Target, a PadR family transcriptional regulator from Bacillota: MDSQLKRGILNICILQLLKQEDRYGYDIIKILQGLFPDTDESTIYAILRRLNKGGLTEVYYSEKSLGPQRKYYKIVEKGELYLKENIASWNEIVRIFHELEIM

Starting nanobody: QVKLEESGGGLVQAGGSLRLSCAASERSDRIYAMAWFRQAPGAEREFVAVIEWSDGSTYYADSVKGRFTISRDNAKVTVYLQMNNLKREDTAVYFCAVEAAYSRRRPPVPEIYWGQGTQVTVSS

Predicted structure:
């Protein structure tokens, strides 16, 4: 899969997972590697960092843990808007592909 | 609610070995860590060992380093504590703990669940 296409898809997937609930970074890695087995952990963390720098997510740390503090990701309003727009764009692509009998 | 089932406690002579087990009833993929704590009579509960569920990293109290080994079975959501070269000061009730998150749309607050404890008694 083309790296730019894959990165765009992963952005949507990560934001969708965070819309469902705030998530510990490891949980995101585990889910995405199950869906995209060829995607390494460093790639997913780089996307998480970029989403945060872009203001689409916030991070916070657990107050108590049996081990080290856990870093959680939370989607924010800007991120939800981005997600909604990109899902709509993807649905339009799917409609076009059906009309052209690509799918 | 997560329930913890501890086993393996008992009476053992100093220098001996004992292996504790603890199984978590919850089948969530959001188990984050499992740990052992202990409480001697008249003392506060103290940390013994913890294993991170993400990467298997382990951490030990100084008093047990080199003698105790924590390990896990991910498929069974089970943690073990192998205790070697036991000493009288290891006599305590040993408690299993699990850290898990279950909230869907609220900030996940780590919840720590405790077992009932299993007695370990080290005799001279």
């Amino acid at each position: 899969m083309d790296s730019q296409l894959k990165r765009g898809i992963l952005n949507i997937c990560i934001l969708q997972l965070l819309k469902q609930e705030d998530r510990y970074g490891y949980d995101i890695i585990k889910i995405l590697q199950g869906l995209f087995p060829d995607t390494d952990e460093s790639t997913i963390y780089a996307i998480l960092r970029r989403l945060n720098k872009g203001g689409l997510t916030e991070v916070y740390y657990s107050e108590k843990s049996l081990g080290p503090q856990r870093k959680y990701y939370k989607i924010v309003e800007k991120g939800e808007l981005y997600l909604k727009e990109n899902i709509a764009s993807w649905n339009e692509i799917v409609r076009i592909f059906h009309e052209l009998e690509i799918m | 609610q997560v329930k913890l089932e501890e086993s393996g406690g008992g009476l053992v002579q100093a220098g001996g070995s004992l292996r504790l087990s603890c199984a978590a009833s919850e089948r969530s993929d959001r188990i984050y860590a499992m740990a052992w704590f202990r409480q001697a009579p008249g003392a506060e509960r103290e940390f013994v060992a913890v294993i991170e569920w993400s990467d298997g990293s382990t951490y030990y109290a100084d008093s047990v380093k080199g003698r105790f080994t924590i390990s896990r079975d991910n498929a069974k959501v089970t943690v073990y504590l192998q205790m070697n070269n036991l000493k009288r000061e290891d006599t305590a009730v040993y408690f299993c703990a699990v850290e898990a998150a279950y909230s869907r749309r609220r900030p996940p607050v780590p919840e720590i669940y405790w077992g009932q404890g299993t007695q370990v008694t080290v005799s001279s």

The site spans a helical region of the target, roughly Leu18 to Lys30, and two strands joined by a loop running through Ser62 to Arg70. Both chains are numbered sequentially, without an antibody numbering scheme. All structures and binding changes here are computational predictions, not observations.

## Round 1: R104F+R105E

Two CDR3 arginines become an aromatic and an acid. Their contacts are unknown, since the starting nanobody has no reliable placement on the target. By the score, the variant is about level with the start, which remains the running best. It is no more clearly placed.

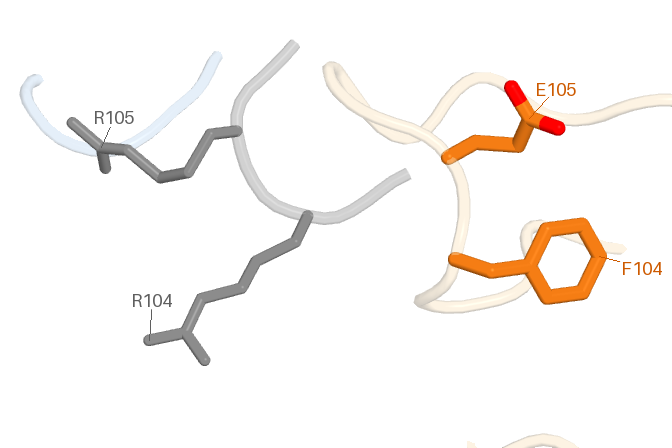
R104F+R105E, with the old binder overlaid and no target residue close enough to draw; close-ups show old side chains in gray, new ones in orange and target residues in blue. In every panel, a dashed line is a polar contact in that particular model; a bond that most other predictions lack is treated as absent in the text.

## Round 2: S54D+P110E+I112G

Acids replace Ser54 in CDR2 and Pro110 in CDR3, and Ile112 loses its side chain; none has known contacts. The variant is inferior by the score and is dropped. With its placement also uncertain, no structural reason can be given.

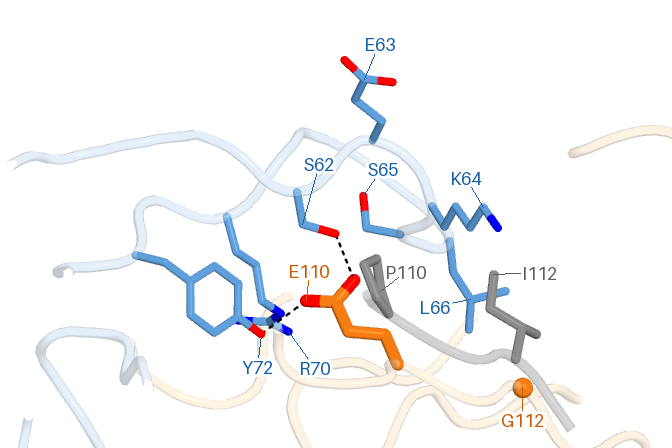
P110E+I112G beside target Lys64, Leu66, Arg70 and Tyr72.

## Round 3: D29Y+P110H

Asp29 in CDR1 and Pro110, again without known partners, become aromatic. The pair is predicted to stabilize the complex greatly and becomes the running best.

A defined interface appears. His110 lies against target Ser62, Arg70 and Tyr72 and hydrogen-bonds to the tyrosine, while Tyr29 makes no lasting contact. Histidine's flat, polar ring makes it the likelier contributor, though the two substitutions are not tested separately.

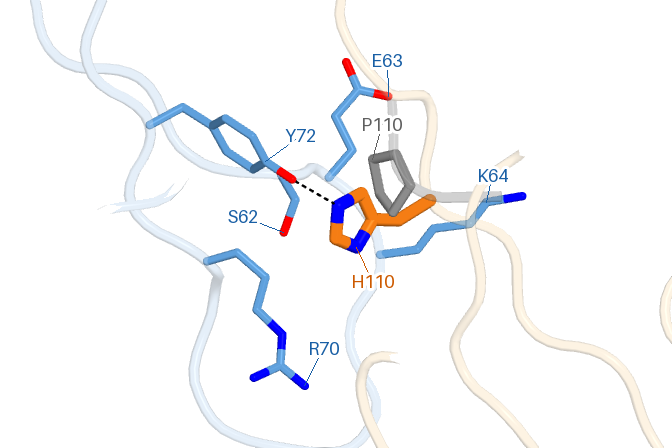
P110H beside target Ser62, Arg70 and Tyr72.

## Round 4: E52D+Y102R+H110P

Glu52 forms a salt bridge with target Arg70, Tyr102 has no stable partner, and His110 bonds to target Tyr72. This variant is expected to be a much weaker binder and is discarded. Its placement becomes uncertain, plausibly because proline cannot donate histidine's hydrogen bond and aspartate has less reach than glutamate.

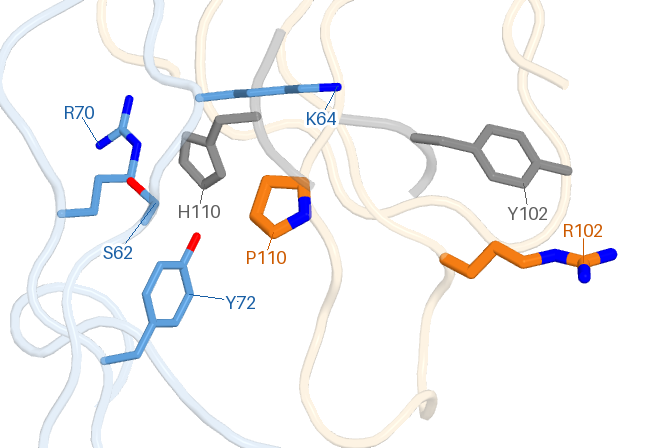
Y102R+H110P with target Arg70 and Tyr72.

## Round 5: E52D+R106K+H110E

Glu52 and His110 both contact target Arg70, and Arg106 pairs with target Glu21. Strong destabilization is predicted, so the running best stands. No dependable structure results. Although the target's nearby basic residues might seem to invite an acid at 110, glutamate lacks a ring to lay against target Tyr72.

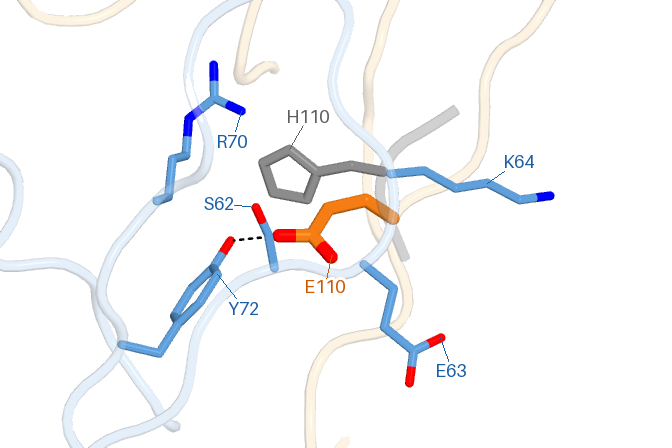
H110E near target Lys64, Arg70 and Tyr72.

## Round 6: E52V+Y59I+E99L

Glu52 and Glu99 both form salt bridges with target Arg70. Glu99 also touches target Ser65 and bonds to the backbone of target Leu66, while Tyr59 rests on target Pro68. The variant is far inferior by the score and is set aside. It has no settled position, perhaps because the target arginine loses both countercharges.

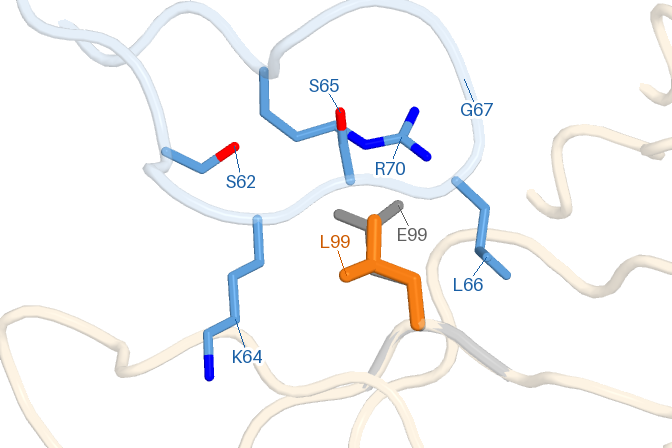
E99L, overlaid on the earlier pose, with target Ser65, Leu66 and Arg70.

## Round 7: E52D+V109I+H110E

The substitutions at Glu52 and His110, both partners of target Arg70, recur alongside one at Val109, which makes no steady contact. A much weaker binder is expected, and it is not kept. Placement is again unresolved. The resemblance to round 5 implicates the shared pair without separating its members.

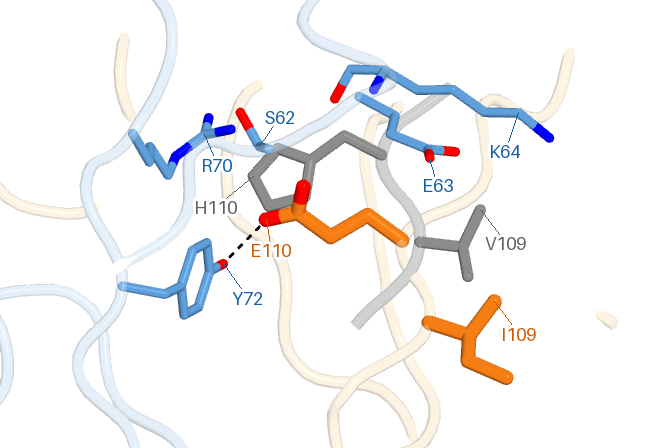
V109I+H110E with target Arg70 and Tyr72.

## Round 8: S54I+R105V

Ser54 sits against target Tyr26 and bonds to it through the backbone; Arg105 has no regular partner. The pair is predicted to destabilize the complex and is dropped.

Ile54 touches target Tyr26 and Lys30 but lacks the hydrogen bond. Arg106 trades its salt bridge with target Glu21 for one with Asp22, also bonding to the target backbone at Leu18 and Lys19. These mixed changes do not clearly explain the loss.

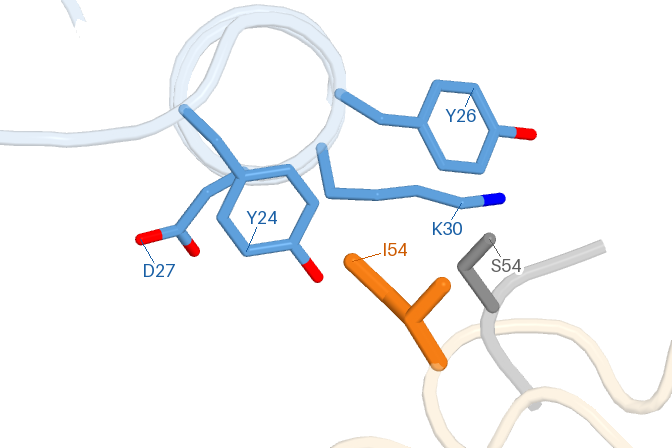
S54I beside target Tyr26 and Lys30.

## Round 9: R30L+E99M+P108A

The binder's Arg30 pairs with target Asp27, Glu99 with target Arg70, and Pro108 rests on target Tyr72. By the score this variant is far inferior, leaving the running best unchanged. It cannot be placed reliably; losing two salt bridges and a ring contact together is a plausible cause.

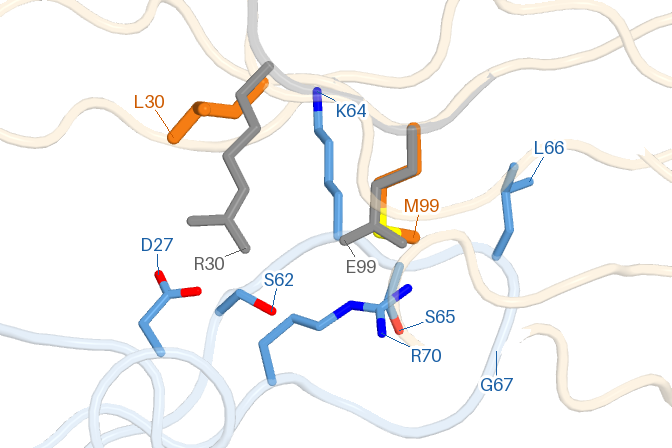
R30L+E99M, overlaid on the earlier pose, with target Asp27, Leu66 and Arg70.

## Round 10: R30K+S54D+A97G

Arg30 pairs with target Asp27, Ser54 contacts target Tyr26, and Ala97 touches target Leu66. The variant is expected to bind more weakly and is discarded.

The binder's new lysine preserves the salt bridge. Asp54 bonds to target Tyr24 but approaches the like charge of target Asp27. Gly97 only grazes target Leu66, although Trp114 now reaches it. Repulsion and thinner packing may outweigh the new contacts.

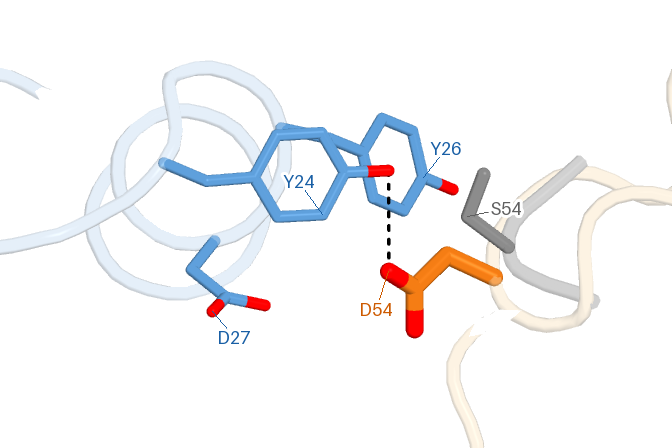
S54D beside target Tyr24, Tyr26 and Asp27.

## Round 11: R30G+S54D+E111Q

Arg30 and Glu111 form salt bridges with target Asp27 and Lys64, respectively, and Ser54 contacts target Tyr26. The set is predicted to destabilize the complex severely and is not retained. Unlike round 10, it yields no clear structure, suggesting that one or both salt bridges help hold the nanobody in place.

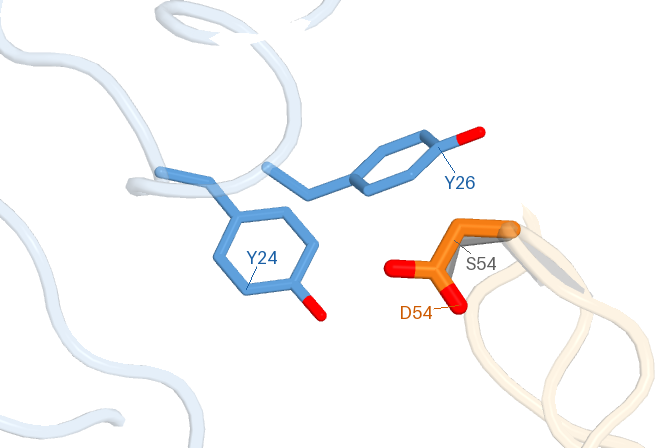
S54D, overlaid on the earlier pose, with target Tyr24 and Tyr26.

## Round 12: Y32H+E99Q+I112T

Tyr32 lies against target Tyr24 and Arg70 and bonds to target Tyr72. Glu99 pairs with that arginine, and Ile112 covers target Lys64 through Leu66. The result is far inferior by the score, and the running best stays. Placement is uncertain; these modest substitutions together remove a charge and shrink two packing surfaces, which may be too much.

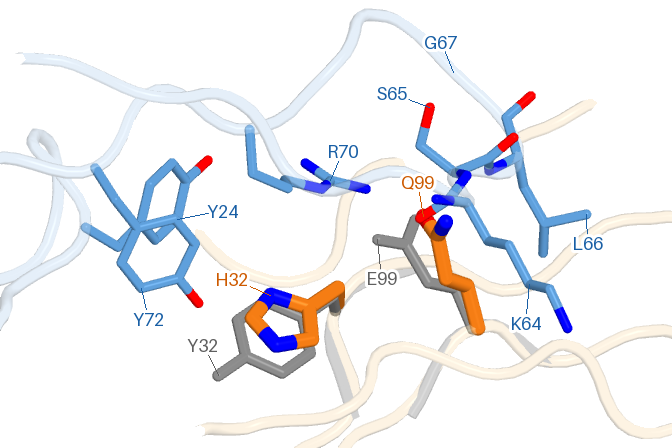
Y32H+E99Q, overlaid on the earlier pose, with target Tyr24, Arg70 and Tyr72.

## Round 13: S54Q+Y59F+R106K

Ser54 contacts target Tyr26, Tyr59 touches target Pro68, and Arg106 pairs with target Glu21. This variant is expected to be a stronger binder and becomes the running best.

Gln54 still rests on target Tyr26, without the backbone bond. Phe59 has no persistent contact, and Lys106 keeps the salt bridge. The contacts do not explain the gain, but they show that lysine can serve at 106.

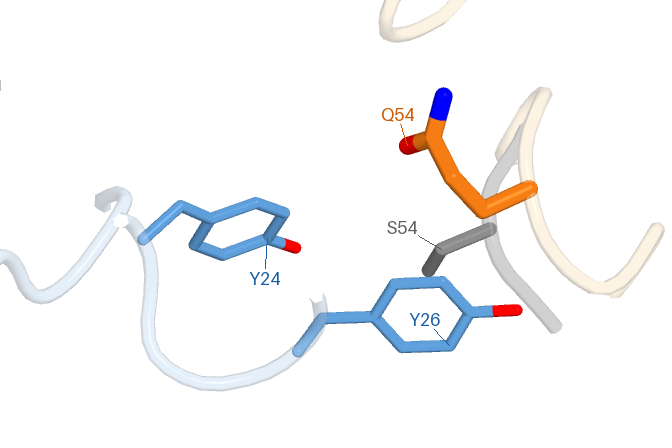
S54Q beside target Tyr24 and Tyr26.

## Round 14: A33Q+E52Q

Ala33 touches target Leu66, and Glu52 pairs with target Arg70. A large destabilization is predicted, and the pair is dropped.

The nanobody shifts. Gln33 bonds to target Ser65, and Gln52 keeps a hydrogen bond to target Arg70 without the charge pairing. Arg30 switches from target Asp27 to Glu21, while Tyr32 and Gln54 leave target Tyr24 and Tyr26. Added bulk, lost charge or both may drive the displacement, for which new hydrogen bonds apparently cannot compensate.

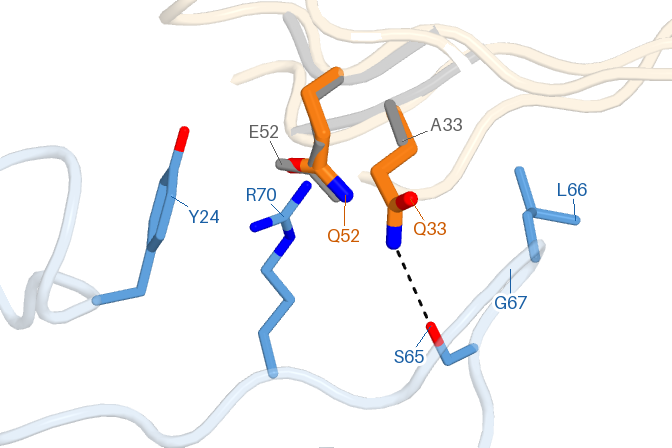
A33Q+E52Q, with the old binder overlaid on the new pose, beside target Ser65, Leu66 and Arg70.

## Round 15: Q54I+R105V

Gln54 rests on target Tyr26, and Arg105 lacks a steady partner. The variant is inferior by the score and is set aside. Ile54 adds contact with target Lys30, and Asp55 settles against target Tyr26, but His110 leaves target Arg70. As in round 8, broader contact at 54 does not ensure a gain.

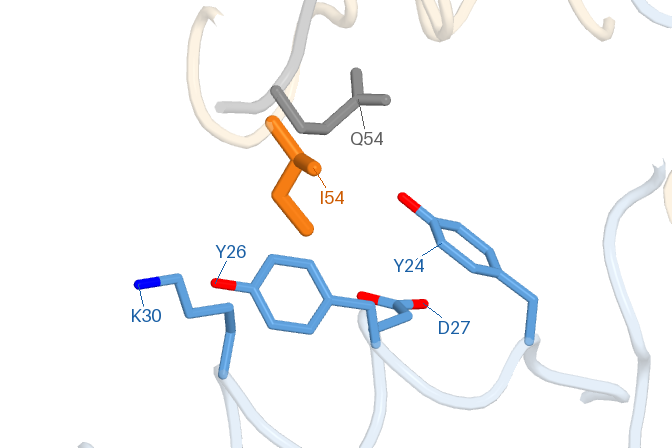
Q54I beside target Tyr26 and Lys30.

## Round 16: Y32W+D55N+P108D

Tyr32 touches target Tyr24, Asp55 only brushes target Tyr26, and Pro108 lies on target Tyr72. A far weaker binder is expected, so the running best remains. No reliable placement emerges. Tryptophan may crowd the interface, and aspartate is a poor replacement for proline's nonpolar ring.

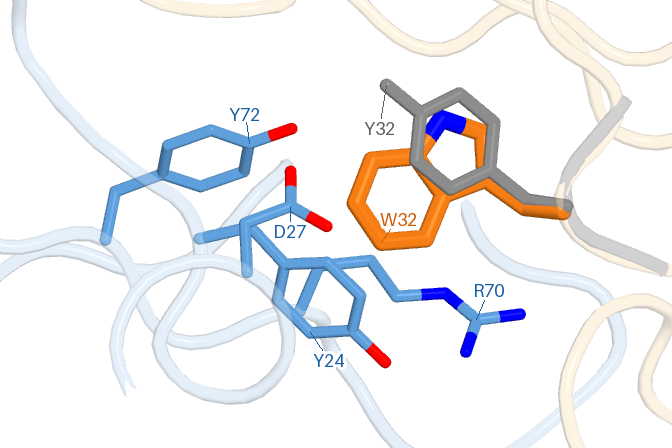
Y32W, overlaid on the earlier pose, with target Tyr24, Arg70 and Tyr72.

## Round 17: Q54I+R105V+P107T

Gln54 touches target Tyr26, Arg105 has no steady contact, and Pro107 rests against target Asp22. Together the substitutions are predicted to stabilize the complex, and all three enter the running best.

Thr107 hydrogen-bonds to target Asp22. Ile54 touches target Tyr26 and Lys30, Asp55 bonds to that tyrosine, and Val105 skims target Glu21. Lys106 gives up its salt bridge with that glutamate and bonds to the backbone of target Leu18. Val50 and His110 lose contact with target Leu66 and Arg70, respectively.

Only P107T distinguishes this variant from round 15, so it earns the credit in this background. Threonine probably helps by offering the target's aspartate a hydrogen-bond donor, and perhaps by relaxing the loop.

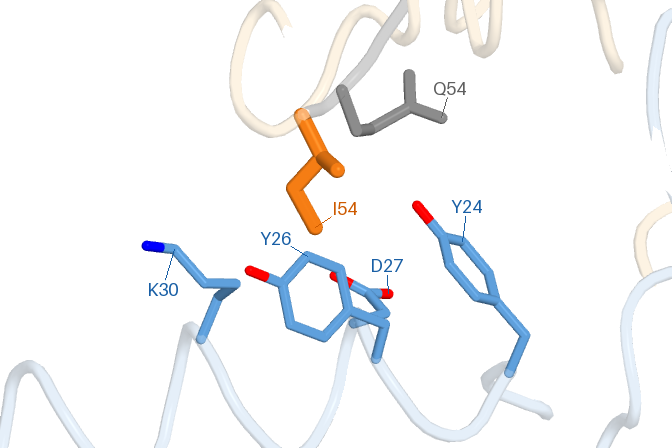
Q54I with target Tyr24, Tyr26 and Lys30.

## Round 18: S28N+V50F+R104G

Ser28 and Arg104 make no lasting contacts, and Val50 barely reaches target Leu66. The variant is superior by the score and becomes the running best.

Phe50 covers target Leu66 and Gly67, while Asn28 and Gly104 have no steady partners. Tyr32 gains a backbone hydrogen bond with target Arg70, and Pro108 reaches target Glu21; Ala33 and Lys106 stop packing against target Leu66 and Glu21, respectively. Fuller burial of the leucine is a likely reason for the gain, though V50F is not tested alone.

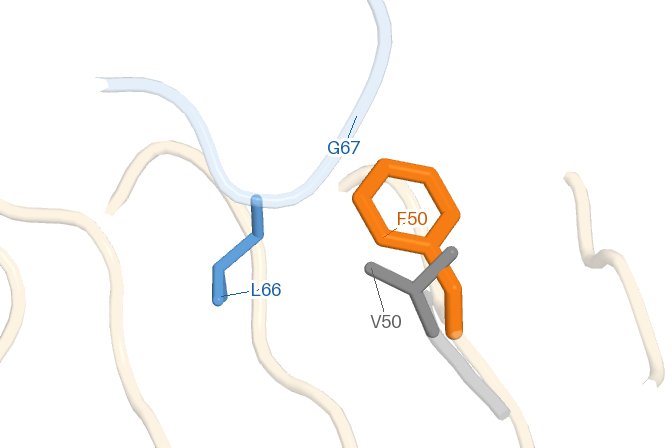
V50F beside target Leu66 and Gly67.

## The resulting design

The round 18 design is the best overall, far superior to the start by the score and with a confidently predicted interface: QVKLEESGGGLVQAGGSLRLSCAASERNYRIYAMAWFRQAPGAEREFVAFIEWIDGSTFYADSVKGRFTISRDNAKVTVYLQMNNLKREDTAVYFCAVEAAYSGVKTPVHEIYWGQGTQVTVSS

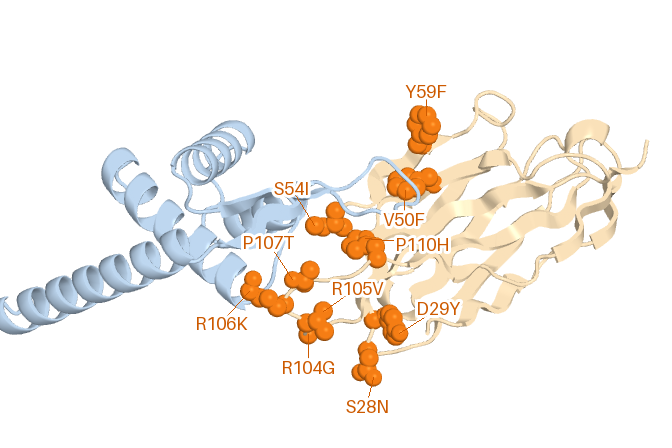
The final complex, with the target pale blue, the binder pale orange and side chains that differ from the start as orange spheres.

The predictions favor enclosing target Leu66 with nonpolar side chains: the binder's Ala35, Phe37, Phe50, Ala97 and Ile112. Around this core they favor complementary charges, with Glu52 and Glu99 facing target Arg70, Glu111 facing target Lys64, and basic residues at 30 and 106 facing target Asp27 and Asp22.

The target's tyrosines suit rings and hydrogen-bonding partners. The binder's Tyr32 meets Tyr24, its Pro108 and His110 meet Tyr72, and its Asp55 bonds to Tyr26. Ile54 also lies on target Tyr26, but accompanies a gain only when Thr107 supplies a donor to target Asp22.

The predictions argue against shortening or neutralizing the binder's glutamates at the interface, replacing His110 with proline or glutamate, removing the charge at 30, adding bulk at 32 or 33, or placing an acid at 54 beside target Asp27. Each warning comes from combined substitutions, so the overall pattern is firmer than the case against any single residue.